Nanobody mutants against hydrogenase maturation factor HypA

Target, HypA: MHEVGIMESALAAISQQAGTHGATRVARIVLRIGALSGVDVEALRFAYDALTPGTIAADAVLEIQSVPARAHCGQCDTDFGATGGFILTCPRCRAFSSDIRAGRELDIARLEFPVLP

Starting nanobody, numbered sequentially along the chain: QVQLVETGGGLVQPGGSLRLSCTASGFTSGYGLSHWVRQAPGKGLEWLSGIFENSGRAFYADSVKGRFTISRDNAKNTLYLQMNSLQPDDTAVYFCAKFVHPGFGDAEDYWGQGTQVTVSS

The two are predicted to dock like this:
């Protein structure tokens, strides 16, 4: 499953970042997943549940922030949202745009570490 | 080195059909978004259709909805565009393109060189 490889890469990055902060556990992981990334969010959640036991993320809550597609029309000098999350046609002038301003994210937005009592 | 190569273009009579293929070679590991774009003579680029490679969810521009079908064969790493009820206005160079994430992090964009489709008597 492709999302397993993506989650493995994400967990490696998470572990490295947590280690930089001296953390041994992670409480919350917030990922940004763009609509144009091609990533199936439900498959990614399944991979997360399968891969996190026995890691510093074992008890971490996974939050996924979906980012809608947005492109810039150079002819109209304005941003437009992709209709249906994918269509890259300017609604004003009908020109195709490949100038993607949002929707390609596949990154860590935030890590939260446990608060000690 | 990743390449996208379109094939299946050619001359067809009005009302006819063609199937375009786009084969990715030199592939990096990743999943993405594949799509078809065309450029008619003297005109700008027109987005036609796209498909998410893992889910198979497909989208179409209004201009081709009902006539064109996007699909893919994961085993062959090949994207298809089935074009039915072709008309002279469908004459264009057809390009495939692919947005991929080779892993967690940055996206990559790839474009083919295009294949000519000509619809005339």
């Amino acid at each position: 499953m492709h999302e397993v490889g993506i989650m493995e890469s994400a967990l490696a990055a998470i572990s490295q970042q947590a280690g930089t902060h001296g953390a041994t556990r992670v409480a919350r992981i917030v990922l940004r997943i763009g609509a144009l990334s091609g990533v199936d969010v439900e498959a990614l959640r399944f991979a997360y549940d399968a891969l996190t036991p026995g890691t510093i993320a074992a008890d971490a809550v996974l939050e996924i922030q979906s980012v809608p597609a947005r492109a810039h029309c150079g002819q109209c000098d304005t941003d437009f949202g992709a209709t249906g999350g994918f269509i890259l046609t300017c609604p004003r002038c009908r020109a195709f745009s490949s100038d993607i301003r949002a929707g390609r994210e596949l990154d860590i937005a935030r890590l939260e570490f446990p608060v000690l009592p | 080195q990743v390449q996208l190569v379109e094939t299946g273009g050619g001359l067809v009579q009005p009302g006819g059909s063609l199937r375009l293929s786009c084969t990715a070679s030199g592939f990096t590991s990743g999943y993405g978004l594949s799509h078809w774009v065309r450029q008619a003579p003297g005109k700008g680029l027109e987005w036609l259709s796209g498909i998410f490679e893992n889910s198979g969810r497909a989208f179409y521009a209004d201009s081709v909805k009902g006539r064109f079908t996007i699909s893919r064969d994961n085993a062959k790493n090949t994207l298809y565009l089935q074009m039915n009820s072709l008309q002279p206005d469908d004459t264009a160079v057809y390009f495939c393109a692919k947005f991929v994430h080779p892993g967690f992090g940055d996206a990559e964009d790839y474009w083919g060189q295009g294949t000519q489709v000509t619809v005339s008597s």

All structures and binding effects here are computed predictions, and none comes from an experiment.

Q: What does E108W in the binder's CDR3 do?

A: Predicted binding is unchanged. Glutamate only grazes target R104, and the much larger tryptophan does no more, suggesting that this side chain contributes little. The starting design remains the parent, the best design so far, from which the next mutant is made.

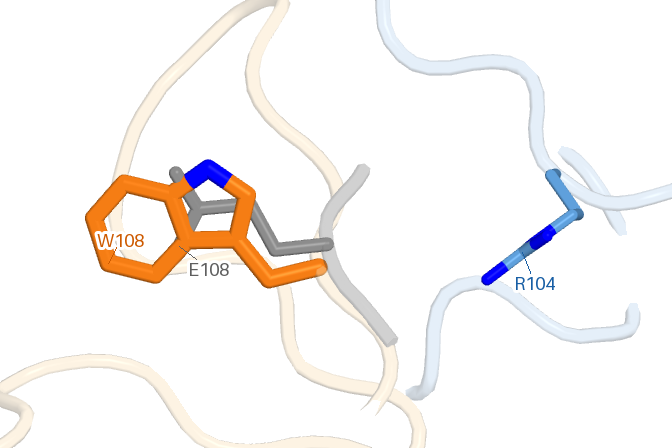
E108W beside target R104, with the old side chain gray, the new one orange and target residues blue. Dashes in these pictures mark polar contacts in a single prediction; the description keeps to bonds found in a majority of the models.

Q: How does F52L in CDR2 fare?

A: It ties with the parent in silico and is not kept. Phenylalanine lies against target G38, whereas leucine meets target F86, so one nonpolar contact may compensate for the other.

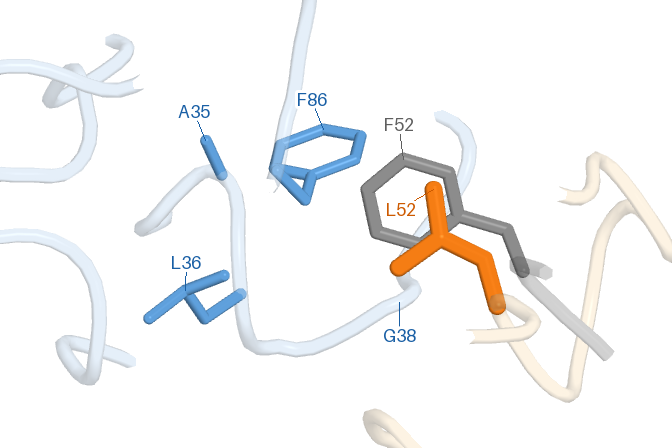
F52L with target A35, L36, G38 and F86.

Q: What happens when Y31F in CDR1 is paired with N54T in CDR2?

A: Predicted binding stays about the same, and neither mutation is kept. Binder residue 31 leaves target H2, giving up a backbone hydrogen bond, for the hydrophobic target residues I6 and L106. Threonine 54 touches target H2 but lacks asparagine's hydrogen bonds to target E3 and the G38 backbone. New packing may offset the lost bonds.

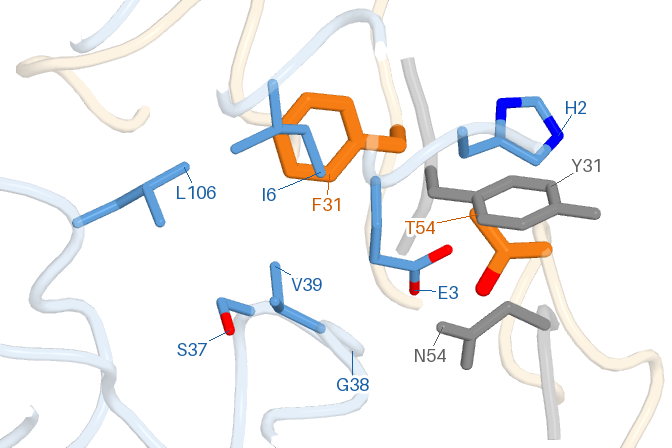
Y31F and N54T with target H2, E3, I6, G38 and L106.

Q: What is the effect of G32D in CDR1?

A: The mutant matches the parent in silico and is set aside. Glycine only brushes target S37 and G38 in this parent, and aspartate finds no lasting partner, so there seems to be little to lose.

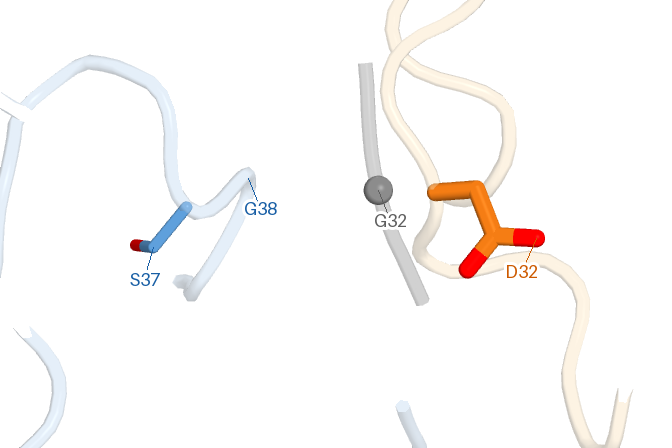
G32D near target S37 and G38.

Q: How does H101Y in CDR3 compare?

A: It outperforms the parent in silico. Tyrosine preserves histidine's contacts with target S37 and L106 and its hydrogen bond to the target R104 backbone, and now also rests against R104. The larger ring probably fills this site more fully. Elsewhere, binder Y31 reaches target V39 and binder F99 reaches target L36. H101Y is carried forward.

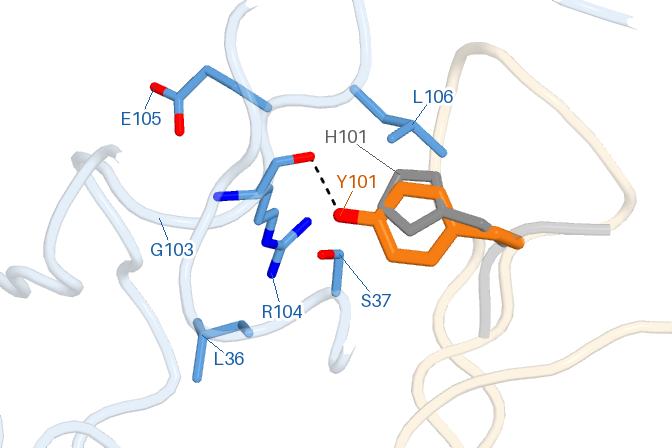
H101Y with target S37, R104 and L106.

Q: What about F59M in CDR2?

A: Predicted binding is unchanged, so F59 stays. Both side chains lean on target F86, which suggests that this contact can be made without an aromatic ring.

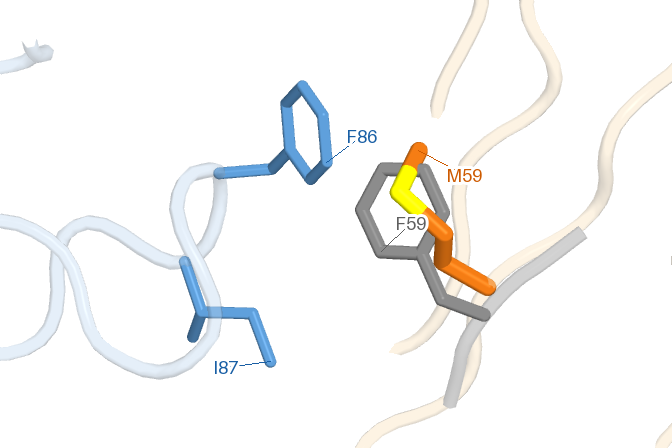
F59M beside target F86 and I87.

Q: What follows from F99L in CDR3?

A: Predicted binding is improved, and this mutant becomes the parent. Phenylalanine touches target L36 and R104, while leucine retains only L36. A smaller hydrophobic side chain may fit more comfortably, but the contacts alone do not explain the gain.

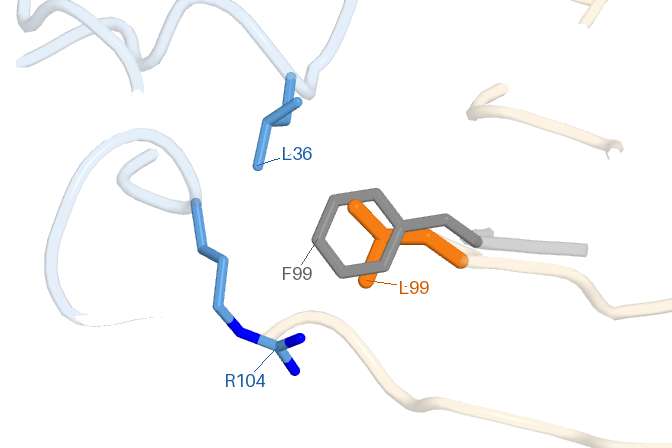
F99L with target L36 and R104.

Q: How do R57F in CDR2 and A107I in CDR3 do together?

A: The pair underperforms in silico and is dropped. Phenylalanine 57 settles against target F86, which arginine hardly reaches. Isoleucine 107 contacts target R104 but lacks alanine's backbone hydrogen bond to it, and binder L99 shifts from target L36 to R104. These losses may outweigh the gains, which include a backbone hydrogen bond between binder F104 and target S9. Neither mutation can be blamed alone.

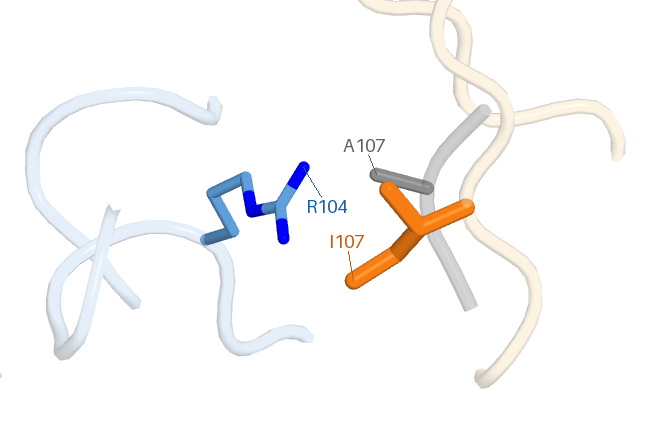
A107I beside target R104.

Q: What do Y101H and D109I, both in CDR3, produce?

A: Predicted binding is sharply reduced, and the parent stands. In the parent, Y101 lies against target S37, R104 and L106, while binder D109 forms a salt bridge with target R104. The mutant cannot be placed reliably on the target, so its contacts are unknown. Undoing the favorable tyrosine probably contributes, but its share cannot be separated from that of removing the charge.

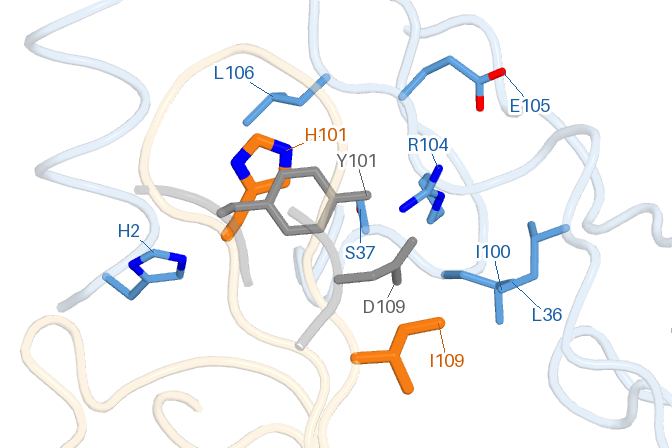
Y101H and D109I with target S37, I100, R104 and L106.

Q: What comes of combining Y31V in CDR1 with F104M in CDR3?

A: This mutant outperforms the parent in silico, and both mutations are carried forward. Valine 31 keeps tyrosine's contact with target I6 and releases H2. Methionine 104 holds on to target S9, A10 and D107, but not L31, L106 or I108.

Elsewhere, binder G32 gains a main-chain hydrogen bond with target S37, binder H35 meets target F96, and binder L99 reaches target I100, while the salt bridge from binder D109 to target R104 disappears. The slimmer side chains may let the nanobody seat differently, though the credit belongs to the pair.

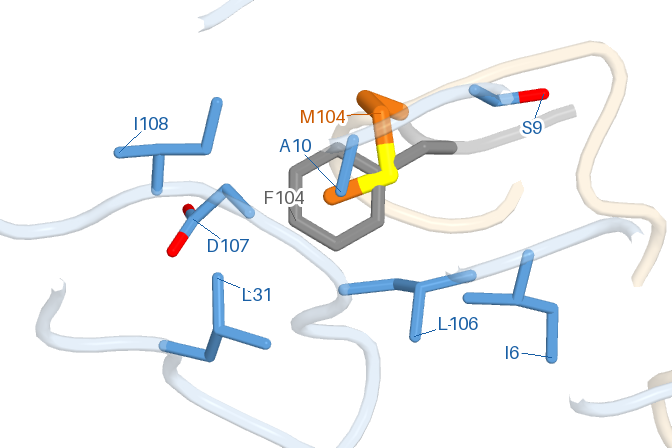
F104M with target S9, A10, L31, L106, D107 and I108.

Q: How does N54E in CDR2 perform?

A: It underperforms by a wide margin in silico and is discarded. Asparagine hydrogen-bonds to target E3 and the G38 backbone. Glutamate still touches target H2, but loses both bonds and brings a negative charge close to E3. Since the earlier mutant containing N54T loses the same bonds at no net cost, charge repulsion is a likely part of the penalty.

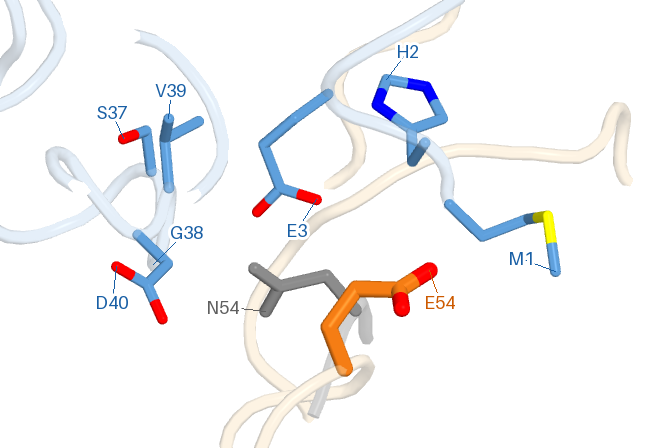
N54E with target H2, E3 and G38.

Q: What does F52Y in CDR2 do?

A: Predicted binding is reduced, so F52 stays. In this parent, phenylalanine nestles among target L36, S37, G38 and F86. Tyrosine adds a hydrogen bond to the target A35 backbone but loses L36 and S37, and binder V37 and L99 part from target F96 and I100, respectively. Accommodating the hydroxyl seems to cost more than the bond returns.

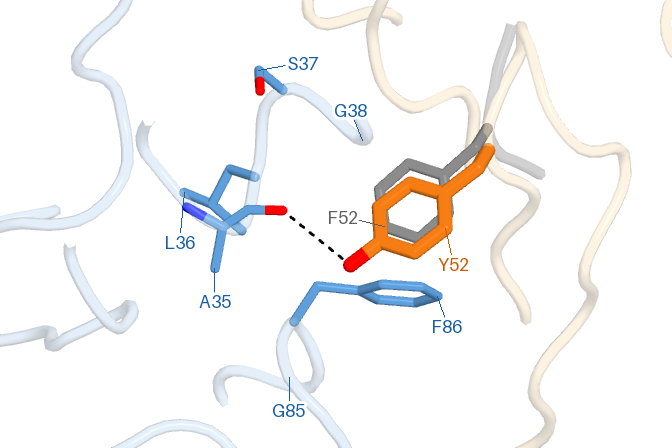
F52Y with target A35, L36, S37, G38 and F86.

Q: And F52M at the same position?

A: Predicted binding is greatly reduced, and the parent is retained. Methionine reaches target G38 and F86 but not L36 or S37, and binder A107 loses its main-chain hydrogen bond with target R104. A flexible chain may be a poor substitute for the flat ring. The neutral F52L result comes from an earlier parent, where the ring is less engaged.

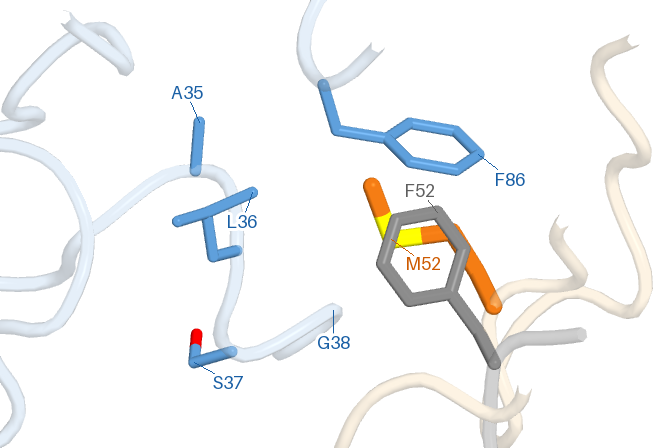
F52M with target L36, S37, G38 and F86.

Q: What is the result of V31L in CDR1 with D109Q in CDR3?

A: The mutant is level with the parent in silico and is not adopted. Leucine 31 extends from target I6 to S37 and V39. Glutamine 109 hydrogen-bonds to the backbone of target S98, a residue that aspartate only skims. The added contacts bring no evident benefit, and the charge at binder position 109 appears dispensable here.

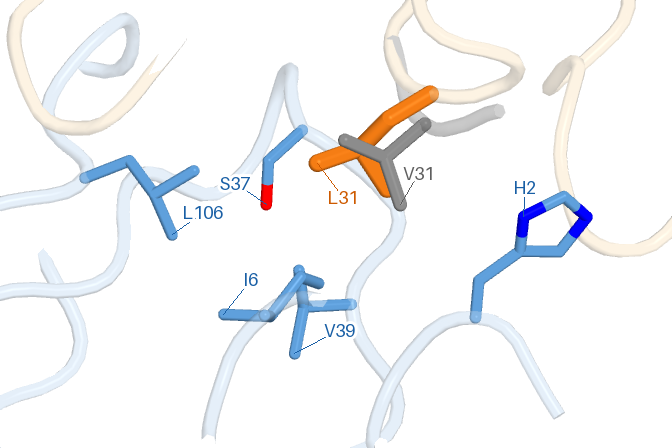
V31L with target I6, S37 and V39.

Q: How does D106Y in CDR3 turn out?

A: It underperforms the parent in silico and is dropped. Aspartate rests against target R104, although it also sits near the like-charged target D107. Tyrosine makes no persistent contact, and the main-chain bond between binder A107 and target R104 is lost. Holding the loop against the positive arginine may matter more than relieving the repulsion.

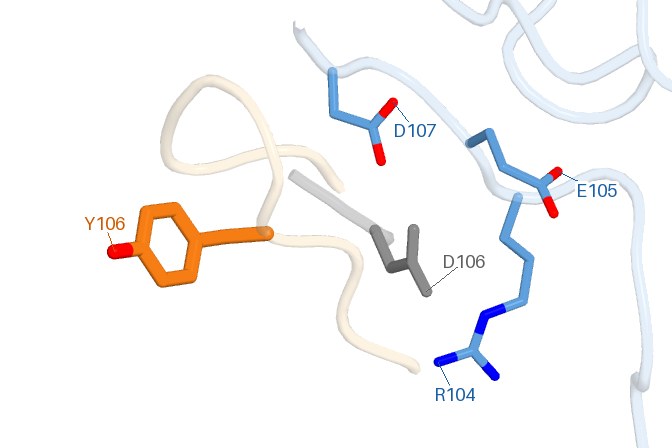
D106Y with target R104, E105 and D107.

Q: What happens with V31N and L33F, both in CDR1?

A: Predicted binding is strongly reduced, and neither is kept. Polar asparagine 31 gives up valine's contact with target I6 and scarcely reaches H2. Leucine 33 sits against target F86, whereas the bulkier phenylalanine only grazes F86 and L36. The bond between binder G32 and target S37 also goes, suggesting that one or both mutations unseat the loop.

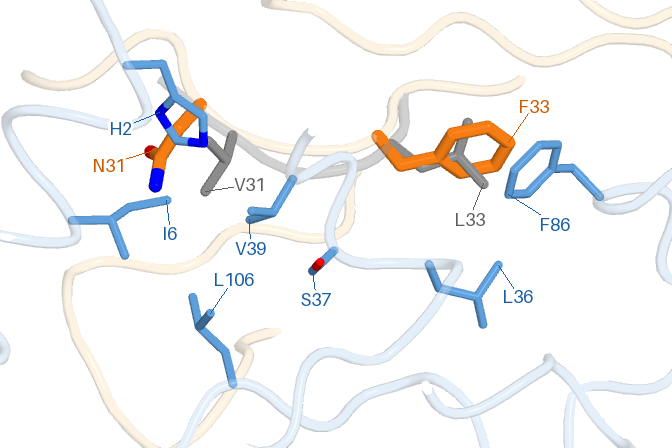
V31N and L33F with target H2, I6, L36, S37 and F86.

Q: What is the effect of G32N in CDR1?

A: The mutant heavily underperforms in silico, so glycine stays. Its main-chain hydrogen bond with target S37 is lost, asparagine finds no stable partner, and binder F52 separates from target L36 and S37. Having no side chain probably lets glycine approach closely. G32D may be tolerated in the earlier parent because that bond is absent there.

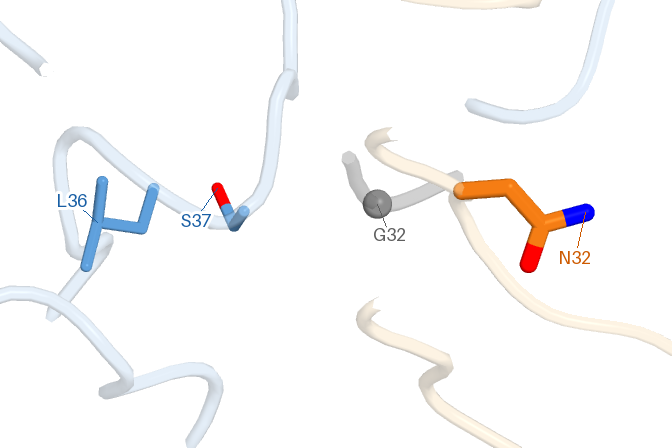
G32N near target L36 and S37.

Q: Which design ranks highest overall?

A: The one carrying Y31V, F99L, H101Y and F104M, which far outperforms the starting nanobody in silico and has a confidently predicted interface.

Its sequence: QVQLVETGGGLVQPGGSLRLSCTASGFTSGVGLSHWVRQAPGKGLEWLSGIFENSGRAFYADSVKGRFTISRDNAKNTLYLQMNSLQPDDTAVYFCAKLVYPGMGDAEDYWGQGTQVTVSS

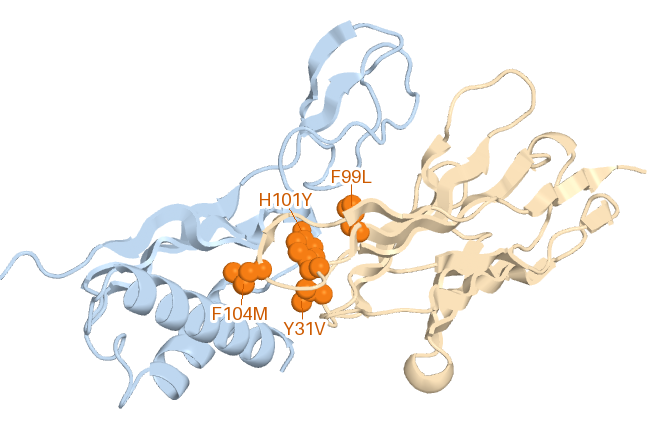
The final complex, with HypA pale blue, the nanobody pale orange and side chains that differ from the start as orange spheres.

Q: What does this target want from a binder?

A: In CDR3, the predictions favor tyrosine at 101 against target S37, R104 and L106, leucine at 99 against target L36 and I100, and aspartate at 106 beside target R104. Methionine at 104 is favored jointly with valine at 31. In CDR1 and CDR2, they favor glycine at 32 and phenylalanine at 52 along target L36 to G38, and an uncharged polar residue such as asparagine at 54 next to target E3.

The modelled interface also rests on main-chain hydrogen bonds from binder G32, G105 and A107, and on nonpolar cover for the target's aromatic rings. Binder L33, W47 and F59 meet target F86, while binder V37, L45, W47 and W111 surround target F96.

In the best design, the predictions argue against a negative charge at 54, tyrosine or methionine at 52, asparagine at 32, tyrosine at 106, and V31N combined with L33F. They favor preserving the close fit of the loops, since an added contact or hydrogen bond does not reliably improve predicted binding.